The starting design was a 66-residue minibinder that laid its β-strands and an adjoining loop against a glyoxalase/bleomycin resistance protein/dioxygenase superfamily protein from Pseudomonadota.

Target: MSSQSNTPARPFSLMGLDHIVLRTPDPATLIGFYVEVLGAIVEREIPKFQLTQLRAGRSLIDVIGVDAPLAAENERNVDHFCLRIDPWDEAAIATYLRPYGLLVEESGIRYGAEGNGPSIYIKDPEGNVVELKGPPTD

Starting design: MWRLADLDEADDVSPELKERMRRILEEKRRELGEPRNRLVGAPIEHEGRRYIVLLNDDRVRVLIKR

Co-folded model of the target and the binder:
Amino acid sequence: MSSQSNTPARPFSLMGLDHIVLRTPDPATLIGFYVEVLGAIVEREIPKFQLTQLRAGRSLIDVIGVDAPLAAENERNVDHFCLRIDPWDEAAIATYLRPYGLLVEESGIRYGAEGNGPSIYIKDPEGNVVELKGPPTD
Amino acid sequence: MWRLADLDEADDVSPELKERMRRILEEKRRELGEPRNRLVGAPIEHEGRRYIVLLNDDRVRVLIKR
Repeated sequence: MSSQSNTPARPFSLMGLDHIVLRTPDPATLIGFYVEVLGAIVEREIPKFQLTQLRAGRSLIDVIGVDAPLAAENERNVDHFCLRIDPWDEAAIATYLRPYGLLVEESGIRYGAEGNGPSIYIKDPEGNVVELKGPPTD
Repeated sequence: MWRLADLDEADDVSPELKERMRRILEEKRRELGEPRNRLVGAPIEHEGRRYIVLLNDDRVRVLIKR
């Protein structure tokens, strides 16, 4: 019988990244950065888990408070995550971010979920690398 | 439900609490030695309400949970 596949059909499809969870011993400063500097909005808090959920467009950035200092950056499995921003004005973005001293890598054209587009890398107060990516260029 | 407001315009925060919030934020920024534009935040609980106060440059804002 040649009708059988050795691999059953996947019963689901991926719909996108729903959220990411960041840990920090200083939640107020990290939340403040995403809210004040990047424009995220506090949507929910669950105090028993020390959890605050920040709205970033169609996704959430979750912040969990922890008691102990975090591991060094090179001990983390996640290299970075990307926030899609709009509009993209490289000079305005650079001018806005320069006082914060956060720029890790200058802008370049990089491939993402919508294809090639301009992006930069920054660091948040916890040392996470965050890519800010504009709309596709094609 | 959460609300973000400029501290000076938050009529539901007493003047005494506003001064405490400003002091806590300034002390934290000074201890960290950060540039003027670097953001600093602090949690505050007062009379059963939770706040997050934020200092960015000279601007102070407050997140209030209801």

At the centre, binder Leu39, Gly41, Ile52 and Leu54 met the target helix running from Pro27 to Val37. On one flank, binder Trp2 and Leu63 covered target Val42; on the other, binder Asn37 and Asn56 lay against target Tyr100. Binder Lys28, Arg50 and Arg61 formed salt bridges with target Asp26, Glu45 and Glu36, respectively.

All structures and binding outcomes here were predicted by a model, not observed experimentally. Each trial changed the binder and was compared with the parent sequence, the best design up to that point.

The first trial, p.Leu54Glu, replaced a third-strand leucine resting on target Gly32. By the model, the variant was far less likely to bind, and it had no reliable pose. Glycine leaves a flat patch on a helix, and burying a carboxylate against it was probably costly.

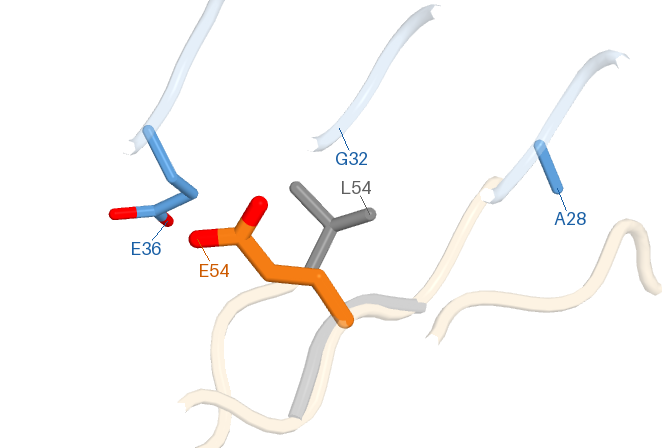
The p.Leu54Glu change, overlaid on the parent pose near target Ala28, Gly32 and Glu36, with the old side chain gray, the new one orange and target residues blue. In every panel, a dashed line is a polar contact in that particular model; the discussion ignores those that don't recur across predictions.

Next, p.Arg38Glu and p.Lys65His altered a loop arginine that grazed target Tyr100 and Pro125 and a fourth-strand lysine at the edge of target Glu45. The predicted likelihood of binding fell sharply, and no dependable pose emerged. Such light contacts explained little, although losing positive charge may have mattered against this acidic surface.

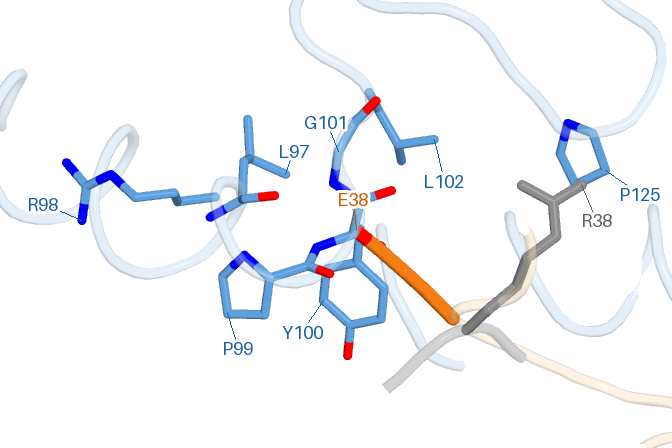
The p.Arg38Glu change, overlaid on the parent pose near target Pro99, Tyr100 and Pro125.

The third trial combined p.Ala42Lys, p.Arg61Lys and p.Leu63Lys. The original residues had, respectively, brushed target Ala28, paired with Glu36 and covered Val42. The model judged binding much less likely and could not place the binder with confidence. A charge on the valine patch was a plausible cause, but the changes were not separated.

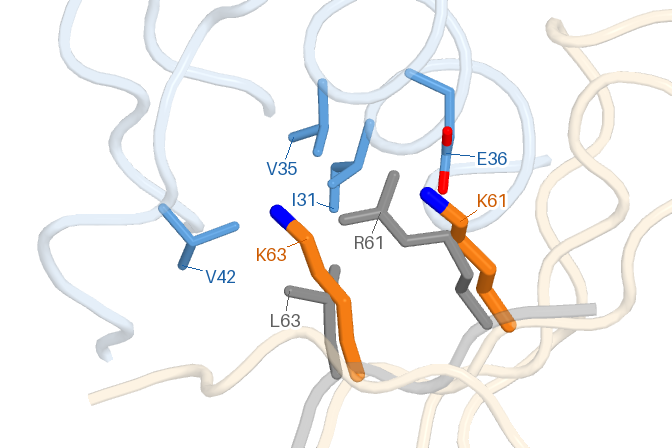
The p.Leu63Lys and p.Arg61Lys changes, overlaid on the parent pose near target Val35, Glu36 and Val42.

With p.Gly41Met, a side chain was added where the second strand made a backbone hydrogen bond to target Thr29. Binding became far less likely in the model, and the pose was uncertain. The close approach of strand to helix probably left no room for methionine.

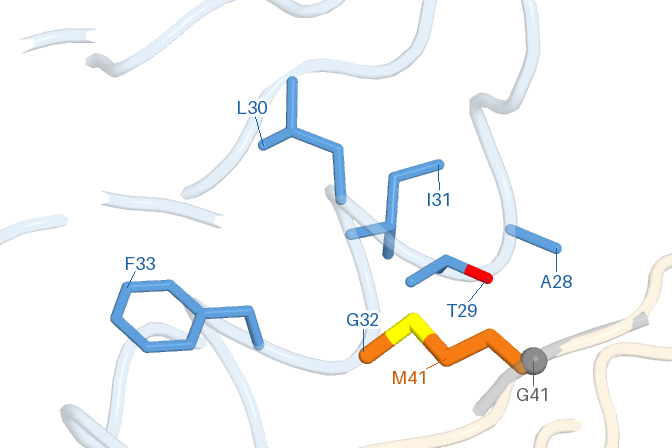
The p.Gly41Met change, overlaid on the parent pose near target Ala28, Thr29 and Gly32.

The p.Asn56Phe trial replaced a third-strand asparagine that touched and hydrogen-bonded to target Tyr100. This design was much more likely to bind, by the model, and became the parent sequence. Phe56 lay against both Pro99 and Tyr100 of the target, while binder Leu63 gained target Val35. Burying an aromatic face against those rings apparently outweighed the lost hydrogen bond.

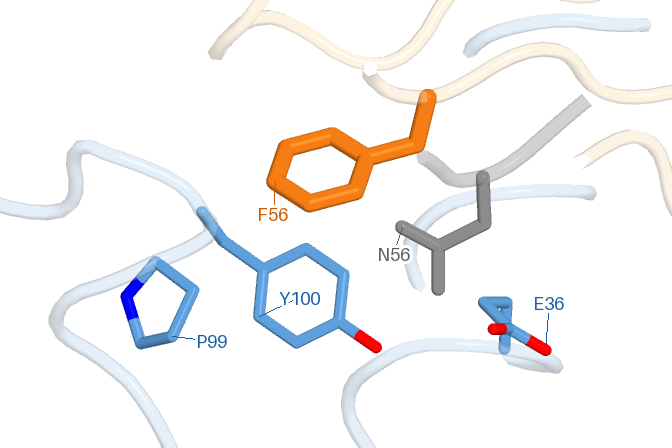
The p.Asn56Phe change beside target Glu36, Pro99 and Tyr100.

In the sixth trial, p.Trp2Arg and p.Arg50Lys replaced the first-strand tryptophan on target Val42 and Glu45 and the third-strand arginine paired with Glu45. The model rated the result far less likely to bind. Neither new residue held a lasting contact, and binder Leu39, Arg59 and Leu63 lost interactions too. Removing the broad indole ring may have loosened the whole interface.

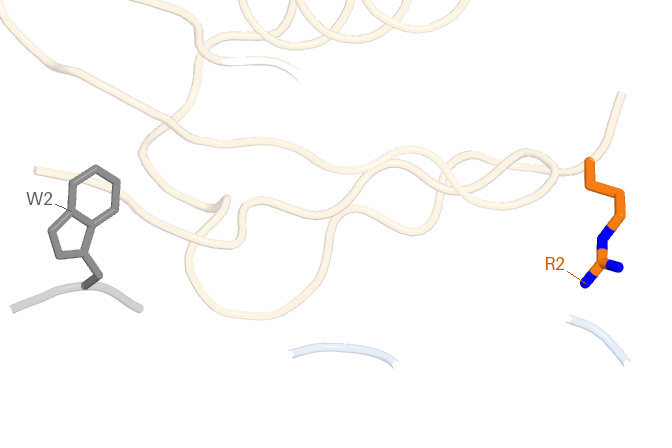
The p.Trp2Arg change, with the parent binder overlaid on the new pose and no target residue near enough to draw.

The next trial brought together p.Pro43Lys, p.Arg50Lys and p.Leu54Met. Pro43 had skimmed target Ala28, Arg50 had paired with Glu45, and Leu54 had covered Gly32. Predicted binding became more likely, and all three changes were carried forward. Met54 kept a nonpolar cover on target Gly32, both lysines touched the target only lightly, and binder Trp2 left target Glu45. These contacts did not explain the gain, but the tolerance of Lys50 pointed to Trp2 as the likelier source of the preceding loss.

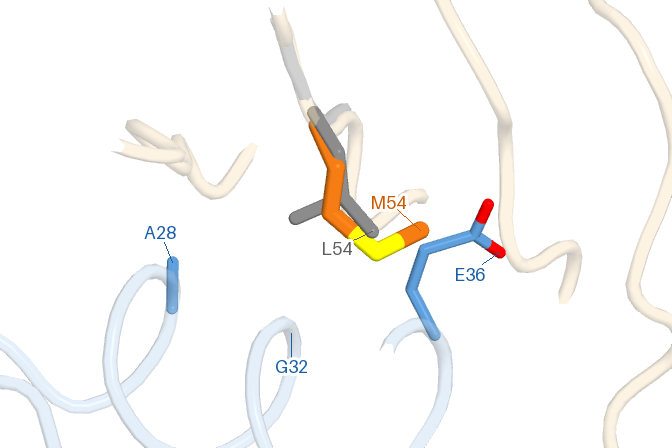
The p.Leu54Met change beside target Ala28, Gly32 and Glu36.

The eighth trial applied p.Asn37Leu, p.Arg38Ala and p.Lys50Glu. Asn37 had grazed target Pro99 to Gly101, Arg38 had hydrogen-bonded to the Pro125 backbone, and Lys50 had lain near Glu45 and Pro47. The variant was less likely to bind, by the model. Leu37 added no contact, Ala38 lost the hydrogen bond, and Glu50 approached target Glu45. Either the lost bond or charge repulsion could have contributed.

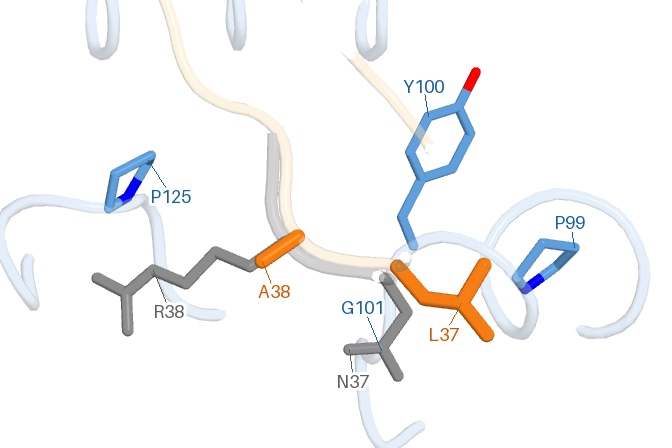
The p.Asn37Leu and p.Arg38Ala changes beside target Pro99, Tyr100, Gly101 and Pro125.

Tested alone, p.Arg61Lys replaced the fourth-strand arginine that lay along target Glu36 and formed a salt bridge with it. The model found binding less likely. Lysine kept both interactions, and binder Leu4 gained target Val35, so the contacts offered no clear explanation. Arginine's broader guanidinium group may have engaged the carboxylate better.

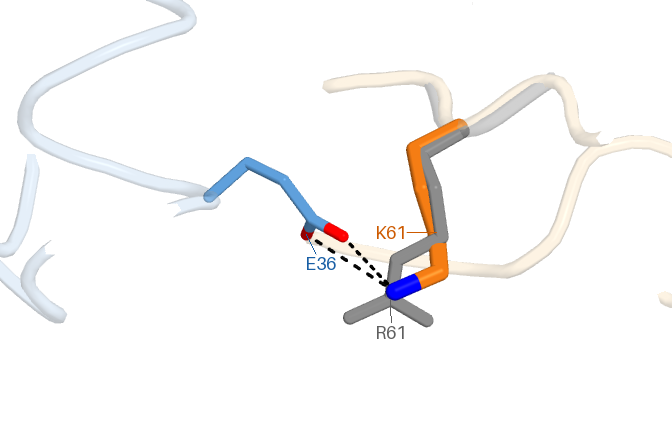
The p.Arg61Lys change beside target Glu36.

The p.Lys50Asp trial reversed the charge of the lysine bordering target Glu45 and Pro47. The modelled likelihood of binding dropped. Although binder Trp2 regained target Glu45, Asp50 sat close to that same carboxylate, supporting repulsion as the reason both acids fared poorly here.

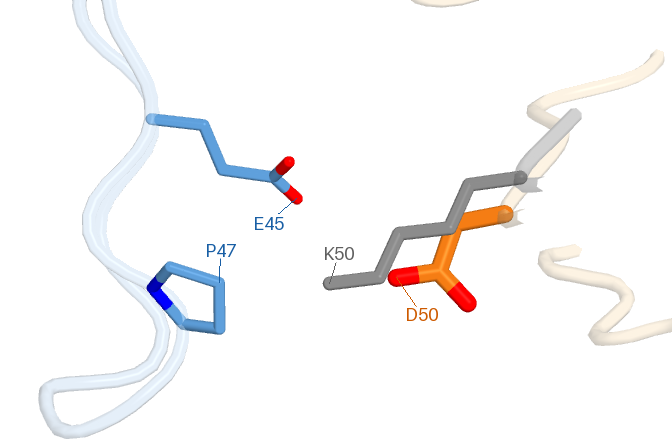
The p.Lys50Asp change beside target Glu45 and Pro47.

In trial eleven, p.Ala42Tyr enlarged a residue that brushed target Ala28, and p.Leu63Val shortened one spanning Val35 and Val42. Together they left the design less likely to bind in the model. Tyr42 still made only glancing contact, and Val63 reached only target Val42. Binder Leu4 took up target Val35, and binder Lys43 replaced Lys65 as a partner for target Glu45. Poorer coverage by Val63 was one possible cause.

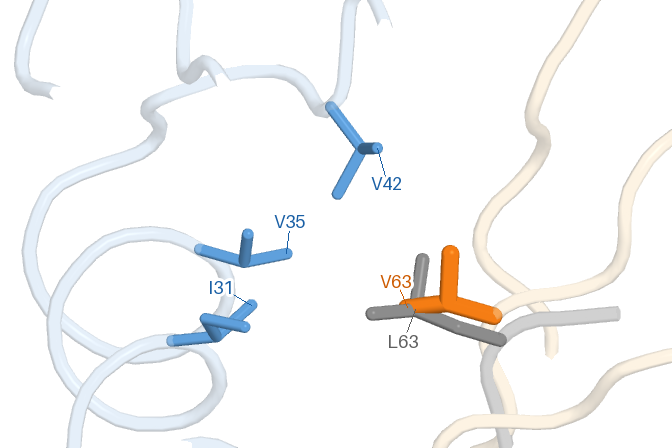
The p.Leu63Val change beside target Ile31, Val35 and Val42.

The combination p.Leu39Gly, p.Gly41His and p.Leu63Met altered the leucine on target Gly32 and Glu36, the glycine bonded to Thr29, and the leucine on Val35 and Val42. By the model, binding was much less likely, with no trustworthy pose. Crowding at binder position 41 would fit the earlier methionine result, although losing the Leu39 side chain could also have mattered.

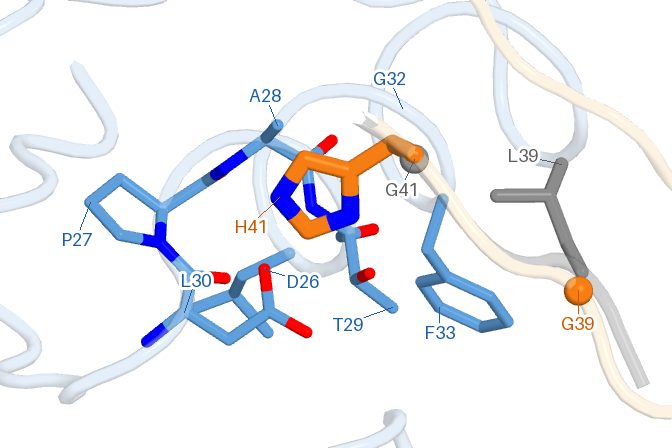
The p.Leu39Gly and p.Gly41His changes, overlaid on the parent pose near target Thr29, Gly32 and Phe33.

Trial thirteen paired p.Val40Leu, at a second-strand residue skimming target Thr29, with p.Arg66Glu, at a terminus without stable target contact. The model considered this variant more likely to bind, and it became the parent sequence. Neither new residue gained a contact, and binder Lys65 lost its salt bridge. However, binder Arg36 now lay on target Pro125 and paired with Glu73, despite the nearby positive charge of Lys123. The benefit was perhaps indirect, through repositioning of this binder loop.

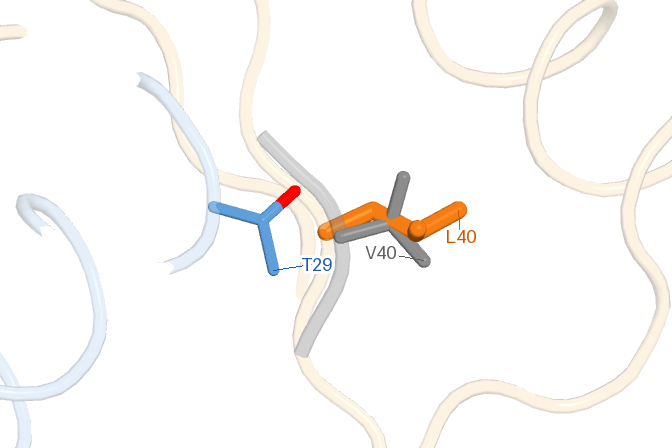
The p.Val40Leu change beside target Thr29.

Then p.Lys43Arg and p.Leu63Tyr replaced a lysine lightly touching target Pro27, Ala28 and Thr52 and the leucine over Val35 and Val42. The predicted chance of binding declined steeply. Arg43 hydrogen-bonded to target Thr52 and Tyr63 still covered both valines, but binder Ile52 lost target Ala28. The larger side chains may have lifted the sheet from the helix.

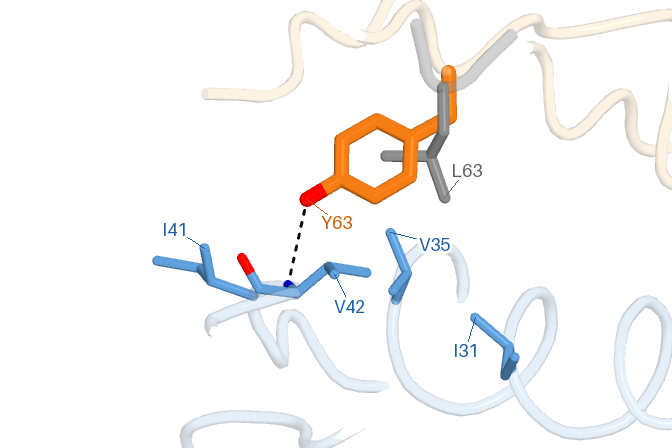
The p.Leu63Tyr change beside target Ile31, Val35, Ile41 and Val42.

Another trial combined p.Lys28Leu, p.Leu39Met and p.Lys43Met. Lys28, in the binder's helix, had paired with target Asp26, Leu39 had covered Gly32 and Glu36, and Lys43 had grazed Pro27, Ala28 and Thr52. The design was far less likely to bind, according to the model. Met39 added target Phe33 and Met43 settled on Pro27 and Ala28, but Leu28 made no lasting contact. Extra nonpolar contact seemingly could not offset the lost salt bridge and positive charges.

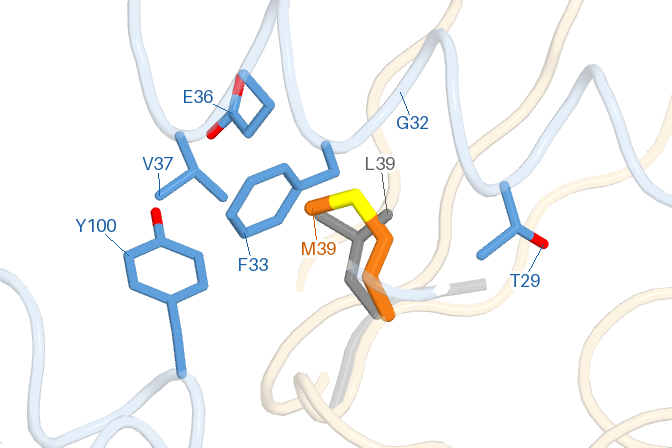
The p.Leu39Met change beside target Gly32, Phe33 and Glu36.

With p.Leu39Lys and p.Phe56Met, the residues covering target Gly32 and Glu36 and target Pro99 and Tyr100 changed together. The model put binding as much less likely. Lys39 swung toward target Phe33, Tyr100 and Pro125, bonding to the Tyr100 backbone, while Met56 left Pro99 for the target helix but kept Tyr100. Binder Arg36 lost its contacts. The rearrangement probably fitted less well than leucine and an aromatic ring had.

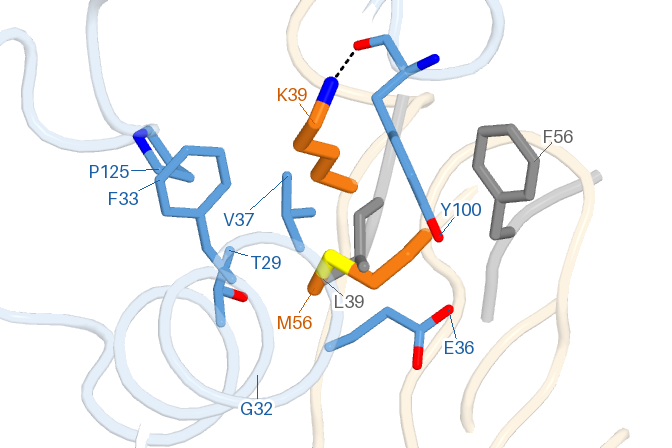
The p.Leu39Lys and p.Phe56Met changes beside target Gly32, Phe33, Glu36, Tyr100 and Pro125.

Next came p.Trp2Phe and p.Asn37Pro. Trp2 had covered target Val42, while Asn37 by now lay on Phe33 and Pro125 and bonded to the Lys123 backbone. Binding was predicted to be far less likely. Phe2 kept target Val42, but Pro37 made no stable contact and binder Arg36 disengaged. Proline, which is rigid and cannot donate hydrogen bonds, may have distorted the loop, though the smaller ring at position 2 could also have contributed.

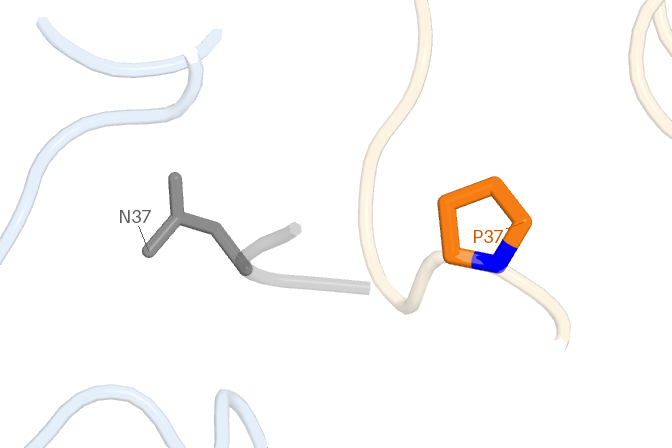
The p.Asn37Pro change, with the parent binder overlaid on the new pose and no target residue near enough to draw.

The single change p.Trp2Leu again replaced the tryptophan on target Val42. By the model, it made binding much less likely. Leu2 still touched that valine, but binder Lys50 lost the salt bridge it had formed with target Glu45, and binder Leu63 lost target Val35. The indole therefore seemed to support neighbouring contacts as well as its own.

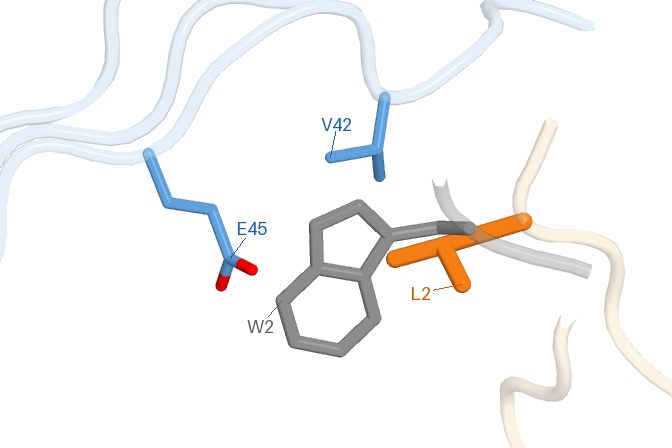
The p.Trp2Leu change beside target Val42 and Glu45.

The best design overall came from trial thirteen and carried p.Val40Leu, p.Pro43Lys, p.Arg50Lys, p.Leu54Met, p.Asn56Phe and p.Arg66Glu. It had a confidently predicted interface and was, by the model, far more likely to bind than the starting design.

Final design: MWRLADLDEADDVSPELKERMRRILEEKRRELGEPRNRLLGAKIEHEGRKYIVMLFDDRVRVLIKE

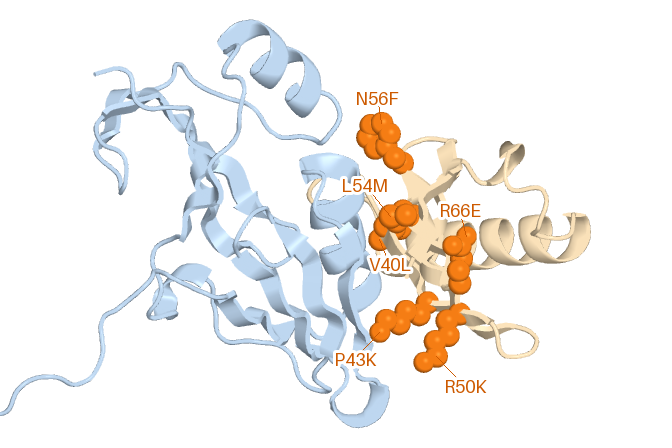
The final complex, with the target pale blue, the binder pale orange and side chains differing from the start shown as orange spheres.

For this target, the predictions favored a close, largely nonpolar fit over the central helix: binder Gly41 against target Thr29, Ile52 on Ala28 and Ile31, and Leu39 with leucine or methionine at position 54 over Gly32. On the flanks, they favored binder Phe56 on target Pro99 and Tyr100, the clearest single gain, and binder Trp2 and Leu63 over the patch formed by target Val35 and Val42. Around the rim, the preferred design met target acids with basic side chains: binder Lys28 at Asp26, Arg36 at Glu73, Lys50 at Glu45, and Arg59 and Arg61 at Glu36. Its Asn37 and Arg38 hydrogen-bonded to the target backbone. The predictions argued against bulk at binder position 41, acids at 50 or 54, lysine at 61 and replacement of Trp2. Less certainly, because those changes came in combinations, they also disfavored replacing Lys28, Asn37, Leu39 or Leu63.